# Tuning a minibinder against a UDP-N-acetyl-D-glucosamine 6-dehydrogenase

The target was UDP-N-acetyl-D-glucosamine 6-dehydrogenase from *Candidatus* Venteria ishoeyi, possibly a single domain of the enzyme.

Target sequence: MVGGHCIGVDPYYLIDKAQRVGYVADLLGAGRLINESMGDFIAHRAIDQLVRSGCIISESRITILGLSFKENVPDLRNTRVVDIIQALQQQGVTVQIHDPHVDTEEARIEHQLELCAETALKPADCVILAVTHQFYLEKGWDWILQLLDKQRGVVMDVKGALPREEKPDSILLWRL

The site ran along a helical surface, where hydrophobic L33, I34 and F41 lay among D40, H44 and R45, and extended to the target's C-terminal residues, L173 to L176. The 64-residue binder met it mainly with its first and third helices.

Starting binder: GSFFPPDGDDDGAEAWARFQKVAYEALEKGDTFEQAVAYVRKHLPDPSLVPQAIKVLRKIFARQ

The two are predicted to dock like this:
């Protein structure tokens, strides 16, 4: 079913199938792995948008806005943003990471990631708004445009937090 | 028009939901990793997402 019927598979069918074929299909475990693939999904979509826009991935730059596990906190425990970053790095794109709440040394120690200060961010081909810190929402589209090379490119608004009606024409917007 | 989707804003949520649905269906229809992969290749509307689907299916079947 398309549209509002995102999950149509009966969980009891998966349990019954696992018993029938003899493999252990932990329904919660399989569902967890599928859900945990969201980072790969987002990264792949960003890369696909860049390729379709005529970008050479090895010469492209993506800026990640937000590294903490949720909005307006410095906590890096269990952040899924690292999955996006890892998938992008595997594709050979240059990644810049910014987060106004996260301690630079903690990111380096816990995840081997270098945060980039706002003033050090180089123009990018794609901006991924991964964590919707109030800091970013208050700056809005105008600031995000300044992060993009020639003020055009791809924006991955992961949580759909940016006002759609105010989207600049030069932006290819993707929302989750 | 018809050549440009409206802003594409909701494409991500629907694309993600469809990715999940096809992955669950592949587990339902496929008894083996190879059968599940065949299902994904046939039914995933965006073929550029097939490698990601295979990656998650490989993790699921490797737990056995």

All structures and outcomes here were computed from models of the interface; none was measured. Each design was made from, and compared with, the best one so far, the incumbent.

## 1. Q52F

Binder Q52, on the third helix, rested against target H44. The Q52F variant was predicted to bind far more strongly and became the incumbent. The phenylalanine kept H44 and also reached target S37, D40 and F41. A flat, nonpolar ring probably covered this partly aromatic patch better than a flexible amide could.

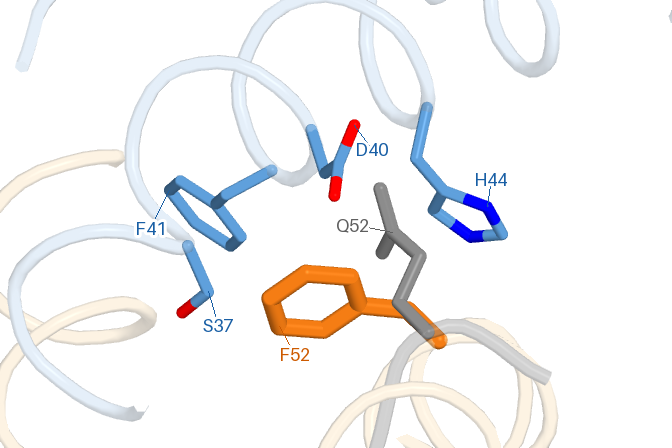
Q52F beside target S37, D40, F41 and H44, with the old side chain gray, the new one orange and target residues blue. The close-ups each come from a single predicted structure, whose polar contacts are dashed; the discussion ignores those that don't recur across predictions.

## 2. A23L and L27I

In the binder's first helix, A23 packed against target I34, while L27 only grazed A30 and I34. The two swaps made predicted binding much weaker and were dropped. Neither reached a new partner, and farther away the binder's D9 and D10 lost bonds to target R164 and W174. Extra bulk or branching may have shifted the helix, but the local contacts did not explain the loss.

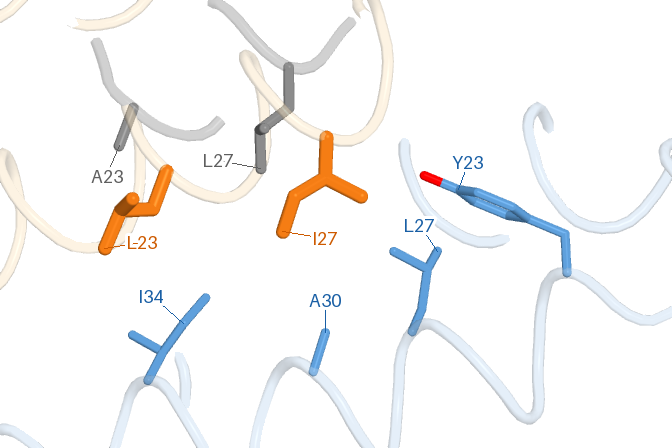
A23L and L27I near target Y23, L27, A30 and I34.

## 3. Q20T and F52Q

Binder Q20 hydrogen-bonded to target N35, and F52 covered the patch around F41 and H44. Against the incumbent, Q20T with F52Q fared far worse in the prediction and was discarded. The model could not place this binder reliably. Undoing the first design's swap probably hurt, though the shorter threonine may have contributed.

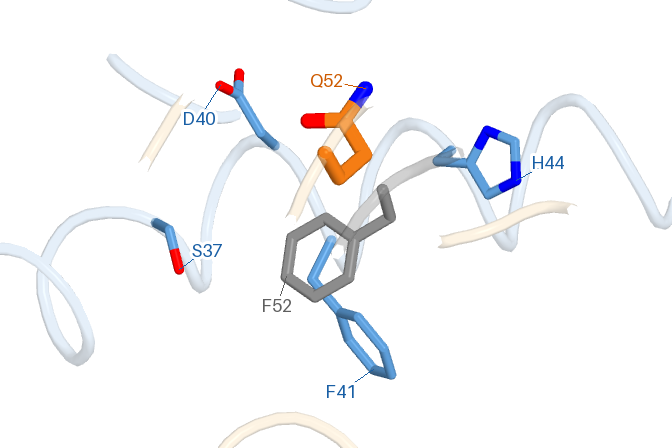
F52Q with target S37, D40, F41 and H44.

## 4. Q64D

The binder's last residue, Q64, just brushed target D26. With Q64D, expected binding stayed about where it was, so the incumbent stood. The aspartate held no lasting contact. A chain end can probably turn away from a like charge at little cost.

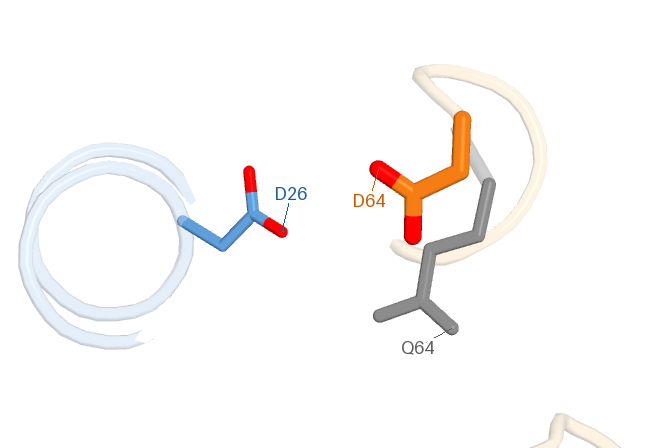
Q64D near target D26.

## 5. D9E, D10E and Q20K

In the binder's N-terminal loop, D9 formed a salt bridge with target R164, while D10 paired with R45 and hydrogen-bonded to Q49, W174 and the L173 backbone. Binder Q20 bonded to target N35. Following D9E, D10E and Q20K, predicted binding was enhanced, and this design became the incumbent.

Both salt bridges survived. E9 added packing on target L173, E10 gained a backbone bond to R175 while losing the bond to W174, and K20 traded N35 for packing on I34. The longer acids may have let the loop settle along the target without giving up charge pairing, though no swap was tested alone.

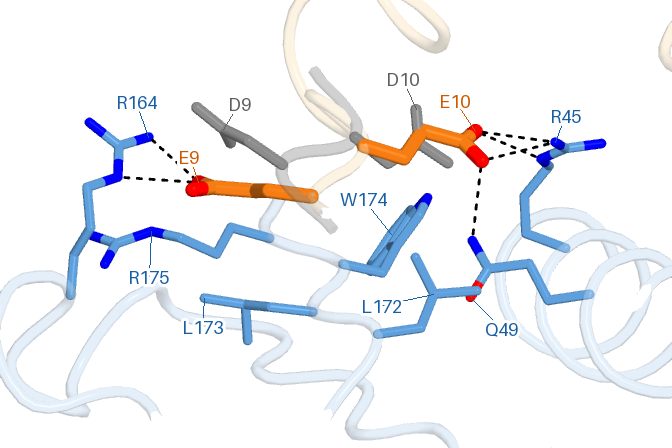
D9E and D10E among target R45, Q49, R164 and L172 to R175.

## 6. F3L, Y24M and F52D

Binder F3 leaned on target R52, Y24 on L27, G31 and I34, and F52 on its usual patch. The variant carrying F3L, Y24M and F52D was predicted to bind far less strongly and was set aside. L3 had no steady partner, M24 lost target G31, and D52 kept only H44, now with a hydrogen bond. Replacing three rings probably uncovered too much surface, and an acid seemed ill suited beside target D40.

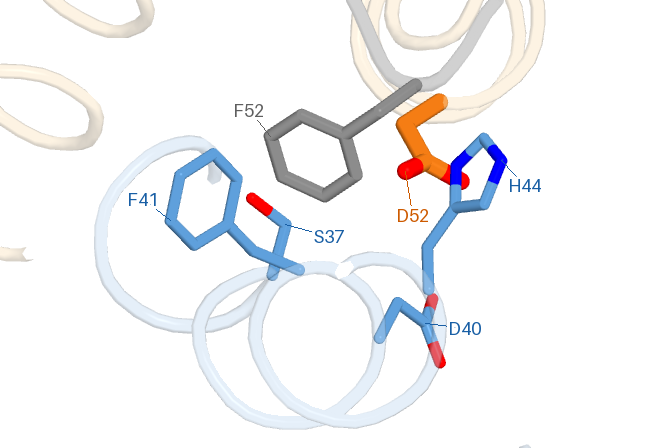
F52D against target S37, D40, F41 and H44.

## 7. E10Q, A15V and Q64R

Binder E10 paired with target R45, A15 lay at the edge of F41, and Q64 now hydrogen-bonded to D26. E10Q, A15V and Q64R together made computed binding much weaker, leaving the incumbent in place. Q10 kept its backbone bonds but lost target Q49 and held R45 by a neutral hydrogen bond. V15 packed on F41, and R64 found no stable partner. The lost salt bridge was a plausible cause, though not an isolated one.

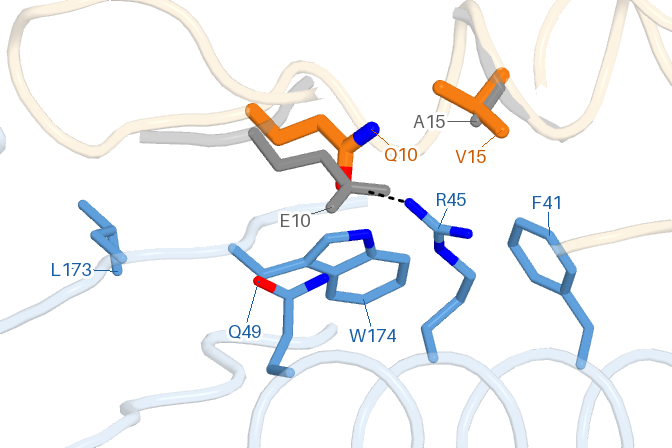
E10Q and A15V with target F41, R45, Q49, L173 and W174.

## 8. F3Y and E9L

Binder F3 packed on target R52, and E9 lay against L173 while pairing with R164. The design with F3Y and E9L roughly matched the incumbent in predicted binding and was not kept. Y3 made only glancing contact with R52, while L9 packed on target L173 and R175. Nonpolar contact may have made up for the missing salt bridge.

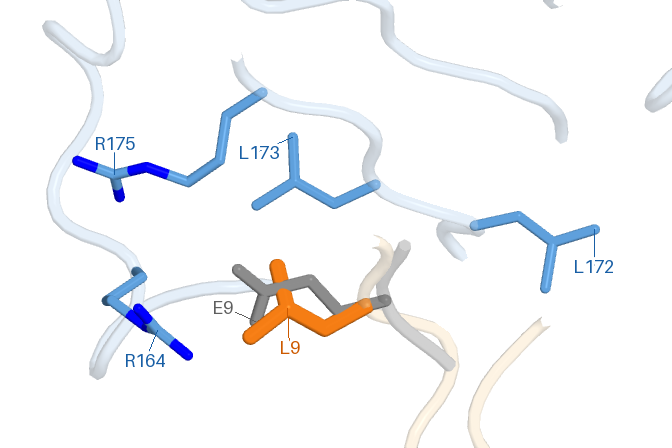
E9L beside target R164, L172, L173 and R175.

## 9. F52Y, V56L and Q64N

Binder F52 spanned target S37 to H44, V56 touched I34, and Q64 bonded to D26. With F52Y, V56L and Q64N, expected binding went down, and the swaps were abandoned. Y52 retained only H44, L56 added target L33, and N64 scarcely reached D26. The hydroxyl or the larger neighbor one turn along may have pushed the ring off its patch.

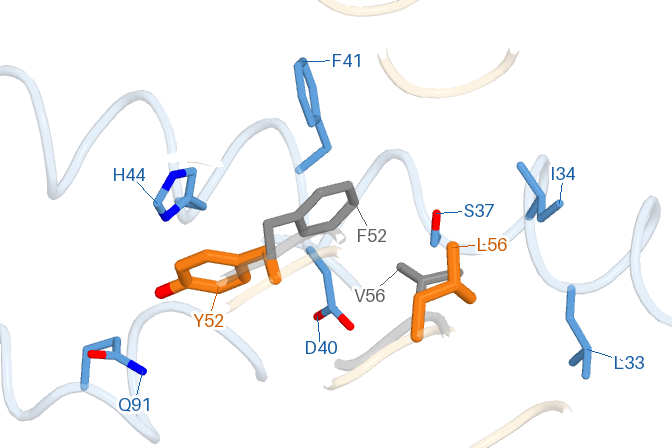
F52Y and V56L with target L33, I34, S37, D40, F41 and H44.

## 10. F4W, S48D and V56Y

Binder F4 packed on target R52 and S53, S48 hydrogen-bonded to H44, R45 and R52, and V56 sat on I34. Following F4W, S48D and V56Y, modelled binding was sharply reduced, so the incumbent remained.

W4 moved onto target Q49, V154 and L172. The new aspartate made salt bridges with both arginines but pressed against the target's own D48. Y56 left I34 for L33, S37 and D40, and binder K59 lost its salt bridge to D40. Charge repulsion or crowding may have outweighed the new bonds.

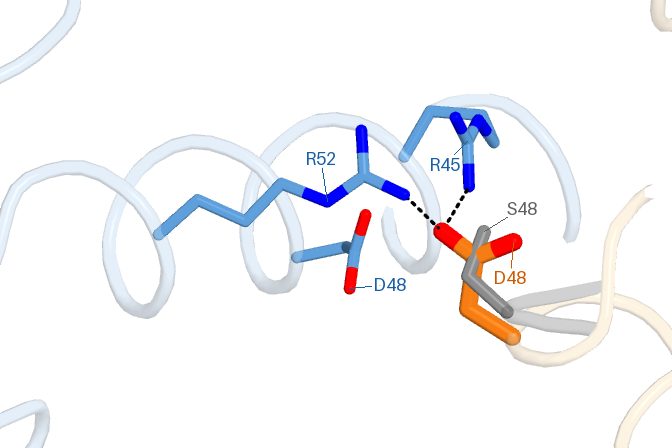
Binder S48D among target R45, D48 and R52.

## 11. A23E, L27I and L49F

Binder A23 lightly touched target I34, L27 met the target's own L27, and L49 packed on F41 and R45. The A23E, L27I and L49F variant was predicted to bind far less strongly and was rejected. E23 remained marginal, I27 lost contact, and F49 kept the same partners. Binder A13 also lost its backbone bond to target R175. The larger ring or a charge near I34 may have disturbed the fit, though L27I was also shared with design 2.

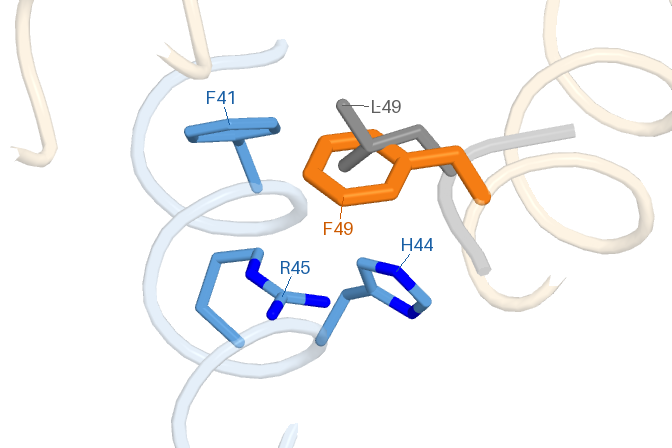
L49F against target F41, H44 and R45.

## 12. D11E and R63S

Binder D11 only skimmed target R175, whereas R63 formed a salt bridge with D26 and packed on G29 and L33. D11E and R63S made predicted binding stronger, giving a new incumbent.

E11 reached target R164 for a salt bridge, while S63 kept just a slight touch on L33. The binder's N-terminus also gained contacts, G1 with target R152, F3 with V154 and F4 with S53, although backbone bonds from G8 and E10 to L173 disappeared. The reseated loop may have more than repaid the loss of the arginine, but neither swap could be credited alone.

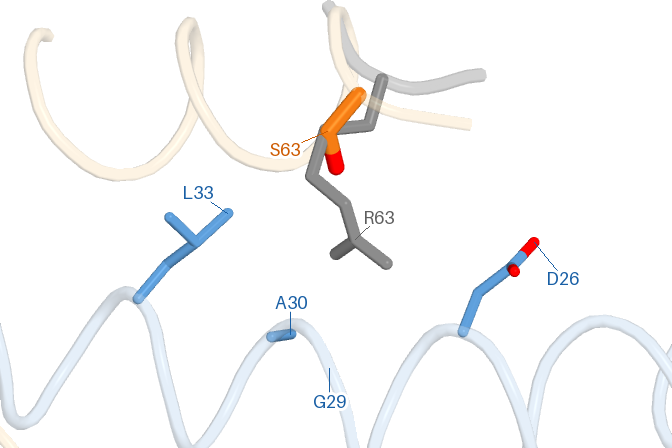
R63S near target D26, G29, A30 and L33.

## 13. F4Y, P6E and A23V

Binder F4 made a backbone hydrogen bond with target S53, P6 packed on R52 and L172, and A23 bordered I34. The set F4Y, P6E and A23V underperformed the incumbent in the prediction and went no further. Y4 shifted to R52, V23 packed on I34, and E6 lost the proline's contacts. Binder G1 and P5 also let go of the target, suggesting that the rigid proline had helped hold the loop's shape.

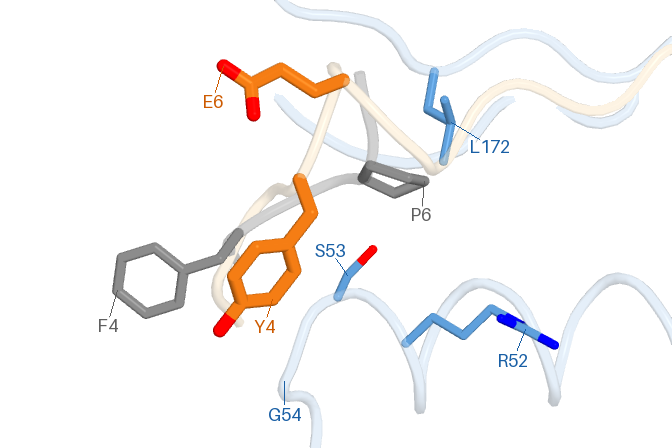
F4Y and P6E with target R52, S53, G54 and L172.

## 14. R18F

Binder R18, in the first helix, had no regular contact with the target. With R18F, expected binding fell steeply and the incumbent stayed. No reliable bound arrangement emerged, so contacts offered no explanation. The arginine may have supported the binder's own fold or charge balance.

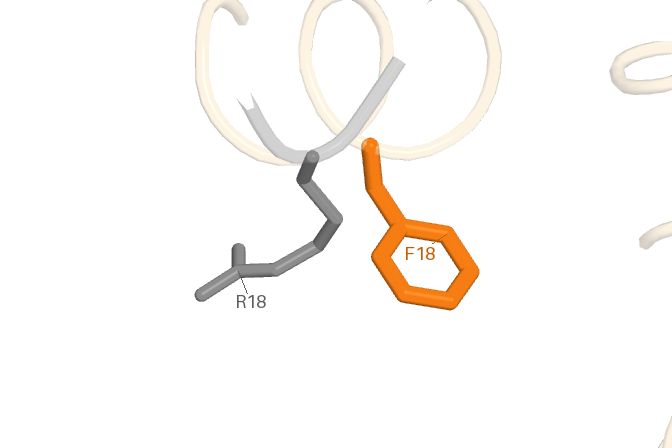
R18F laid onto the earlier design's pose, with no target residue close enough to draw.

## 15. D7N

Binder D7 sat in the N-terminal loop without a steady target partner. Following D7N, computed binding was reduced, and the aspartate was retained. N7 found no partner either, but the loop rearranged. G8 and E9 gained contacts, while G1, F4 and P6 lost theirs with target R152, S53 and R52. The charge may have helped position the loop on this basic surface.

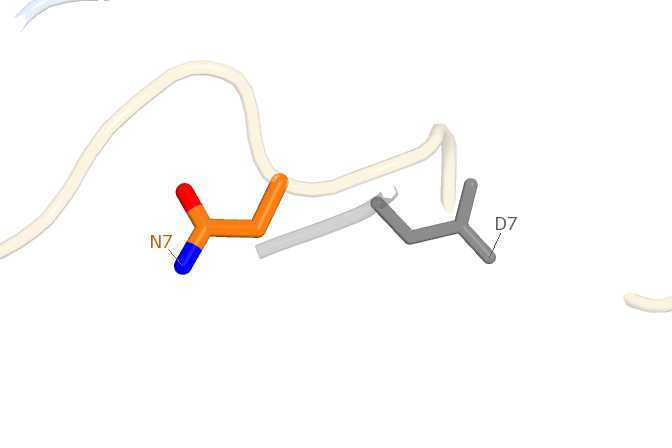
D7N, with no target residue close enough to draw.

## 16. A15L and L27K

Binder A15 lay at the fringe of target F41, and L27 at the fringe of A30 and I34. The A15L and L27K variant was predicted to bind far less strongly and was dropped. Its placement was too uncertain to read contacts from. Crowding at position 15, or a charge replacing the nonpolar leucine, could have been responsible.

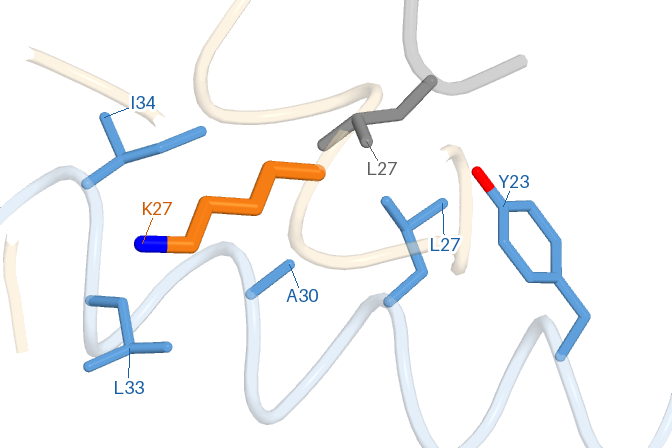
L27K laid onto the earlier design's pose, near target Y23, L27, A30, L33 and I34.

## 17. F4Y and L44I

Binder F4 held target S53 through its backbone, and L44 had no persistent target contact. F4Y with L44I left predicted binding essentially unchanged, and the incumbent was kept. Y4 preserved the backbone bond, which needs no particular side chain, and I44 stayed out of the interface. This pointed to P6E or A23V as the likelier liability in design 13.

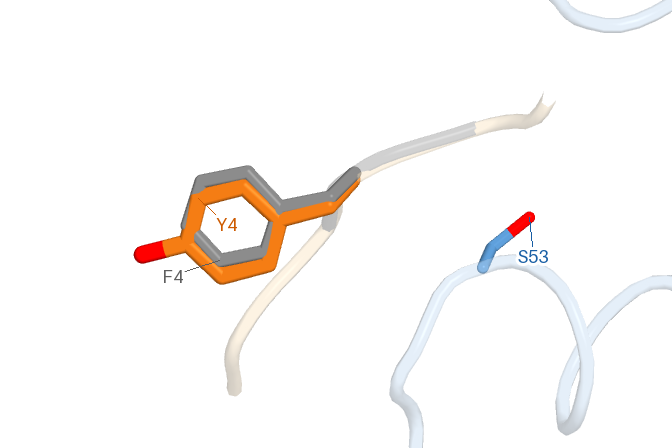
F4Y beside target S53.

## The resulting complex

Design 12 was the best overall, carrying D9E, D10E, D11E, Q20K, Q52F and R63S. It was predicted to bind far better than the starting binder, with a confidently modelled interface.

Final binder: GSFFPPDGEEEGAEAWARFKKVAYEALEKGDTFEQAVAYVRKHLPDPSLVPFAIKVLRKIFASQ

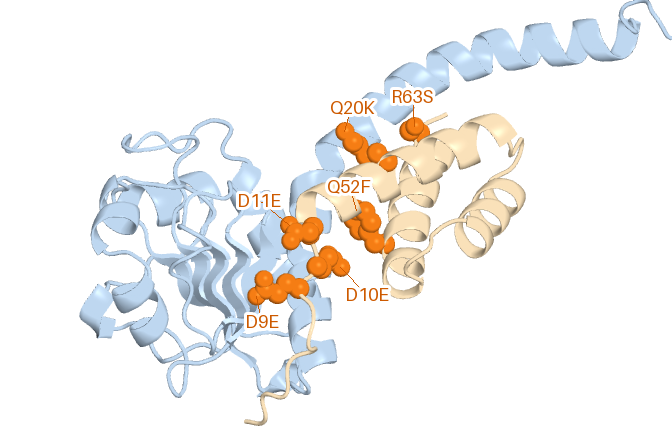
The whole final complex, with the target pale blue, the binder pale orange and side chains that differ from the start as orange spheres.

## What this target wants

The predictions most clearly favored phenylalanine at binder position 52, covering target S37, D40, F41 and H44. Designs with glutamine, aspartate or tyrosine there all did worse. Around it, binder W16 and L49 packed on target F41, while Y24, V56, I60 and the K20 side chain covered I34. W16 and I60 were never varied, so their importance rested on contacts alone.

The predictions also favored an acidic N-terminal loop, with binder E10 facing target R45, E11 facing R164, D7 retained and P6 resting on R52 and L172. Binder G12 and A13 bonded to the target's R175 backbone, and a neutral S48 reached R45 and R52 beside the target's D48. Binder positions 4, 9 and 64 tolerated some change.

The changes to avoid were R18F, D7N and, more tentatively, an acid at binder position 48, larger side chains at 15, 23, 49 or 56, and replacement of binder L27. That tentative group came only from combined swaps, so no member could be blamed alone.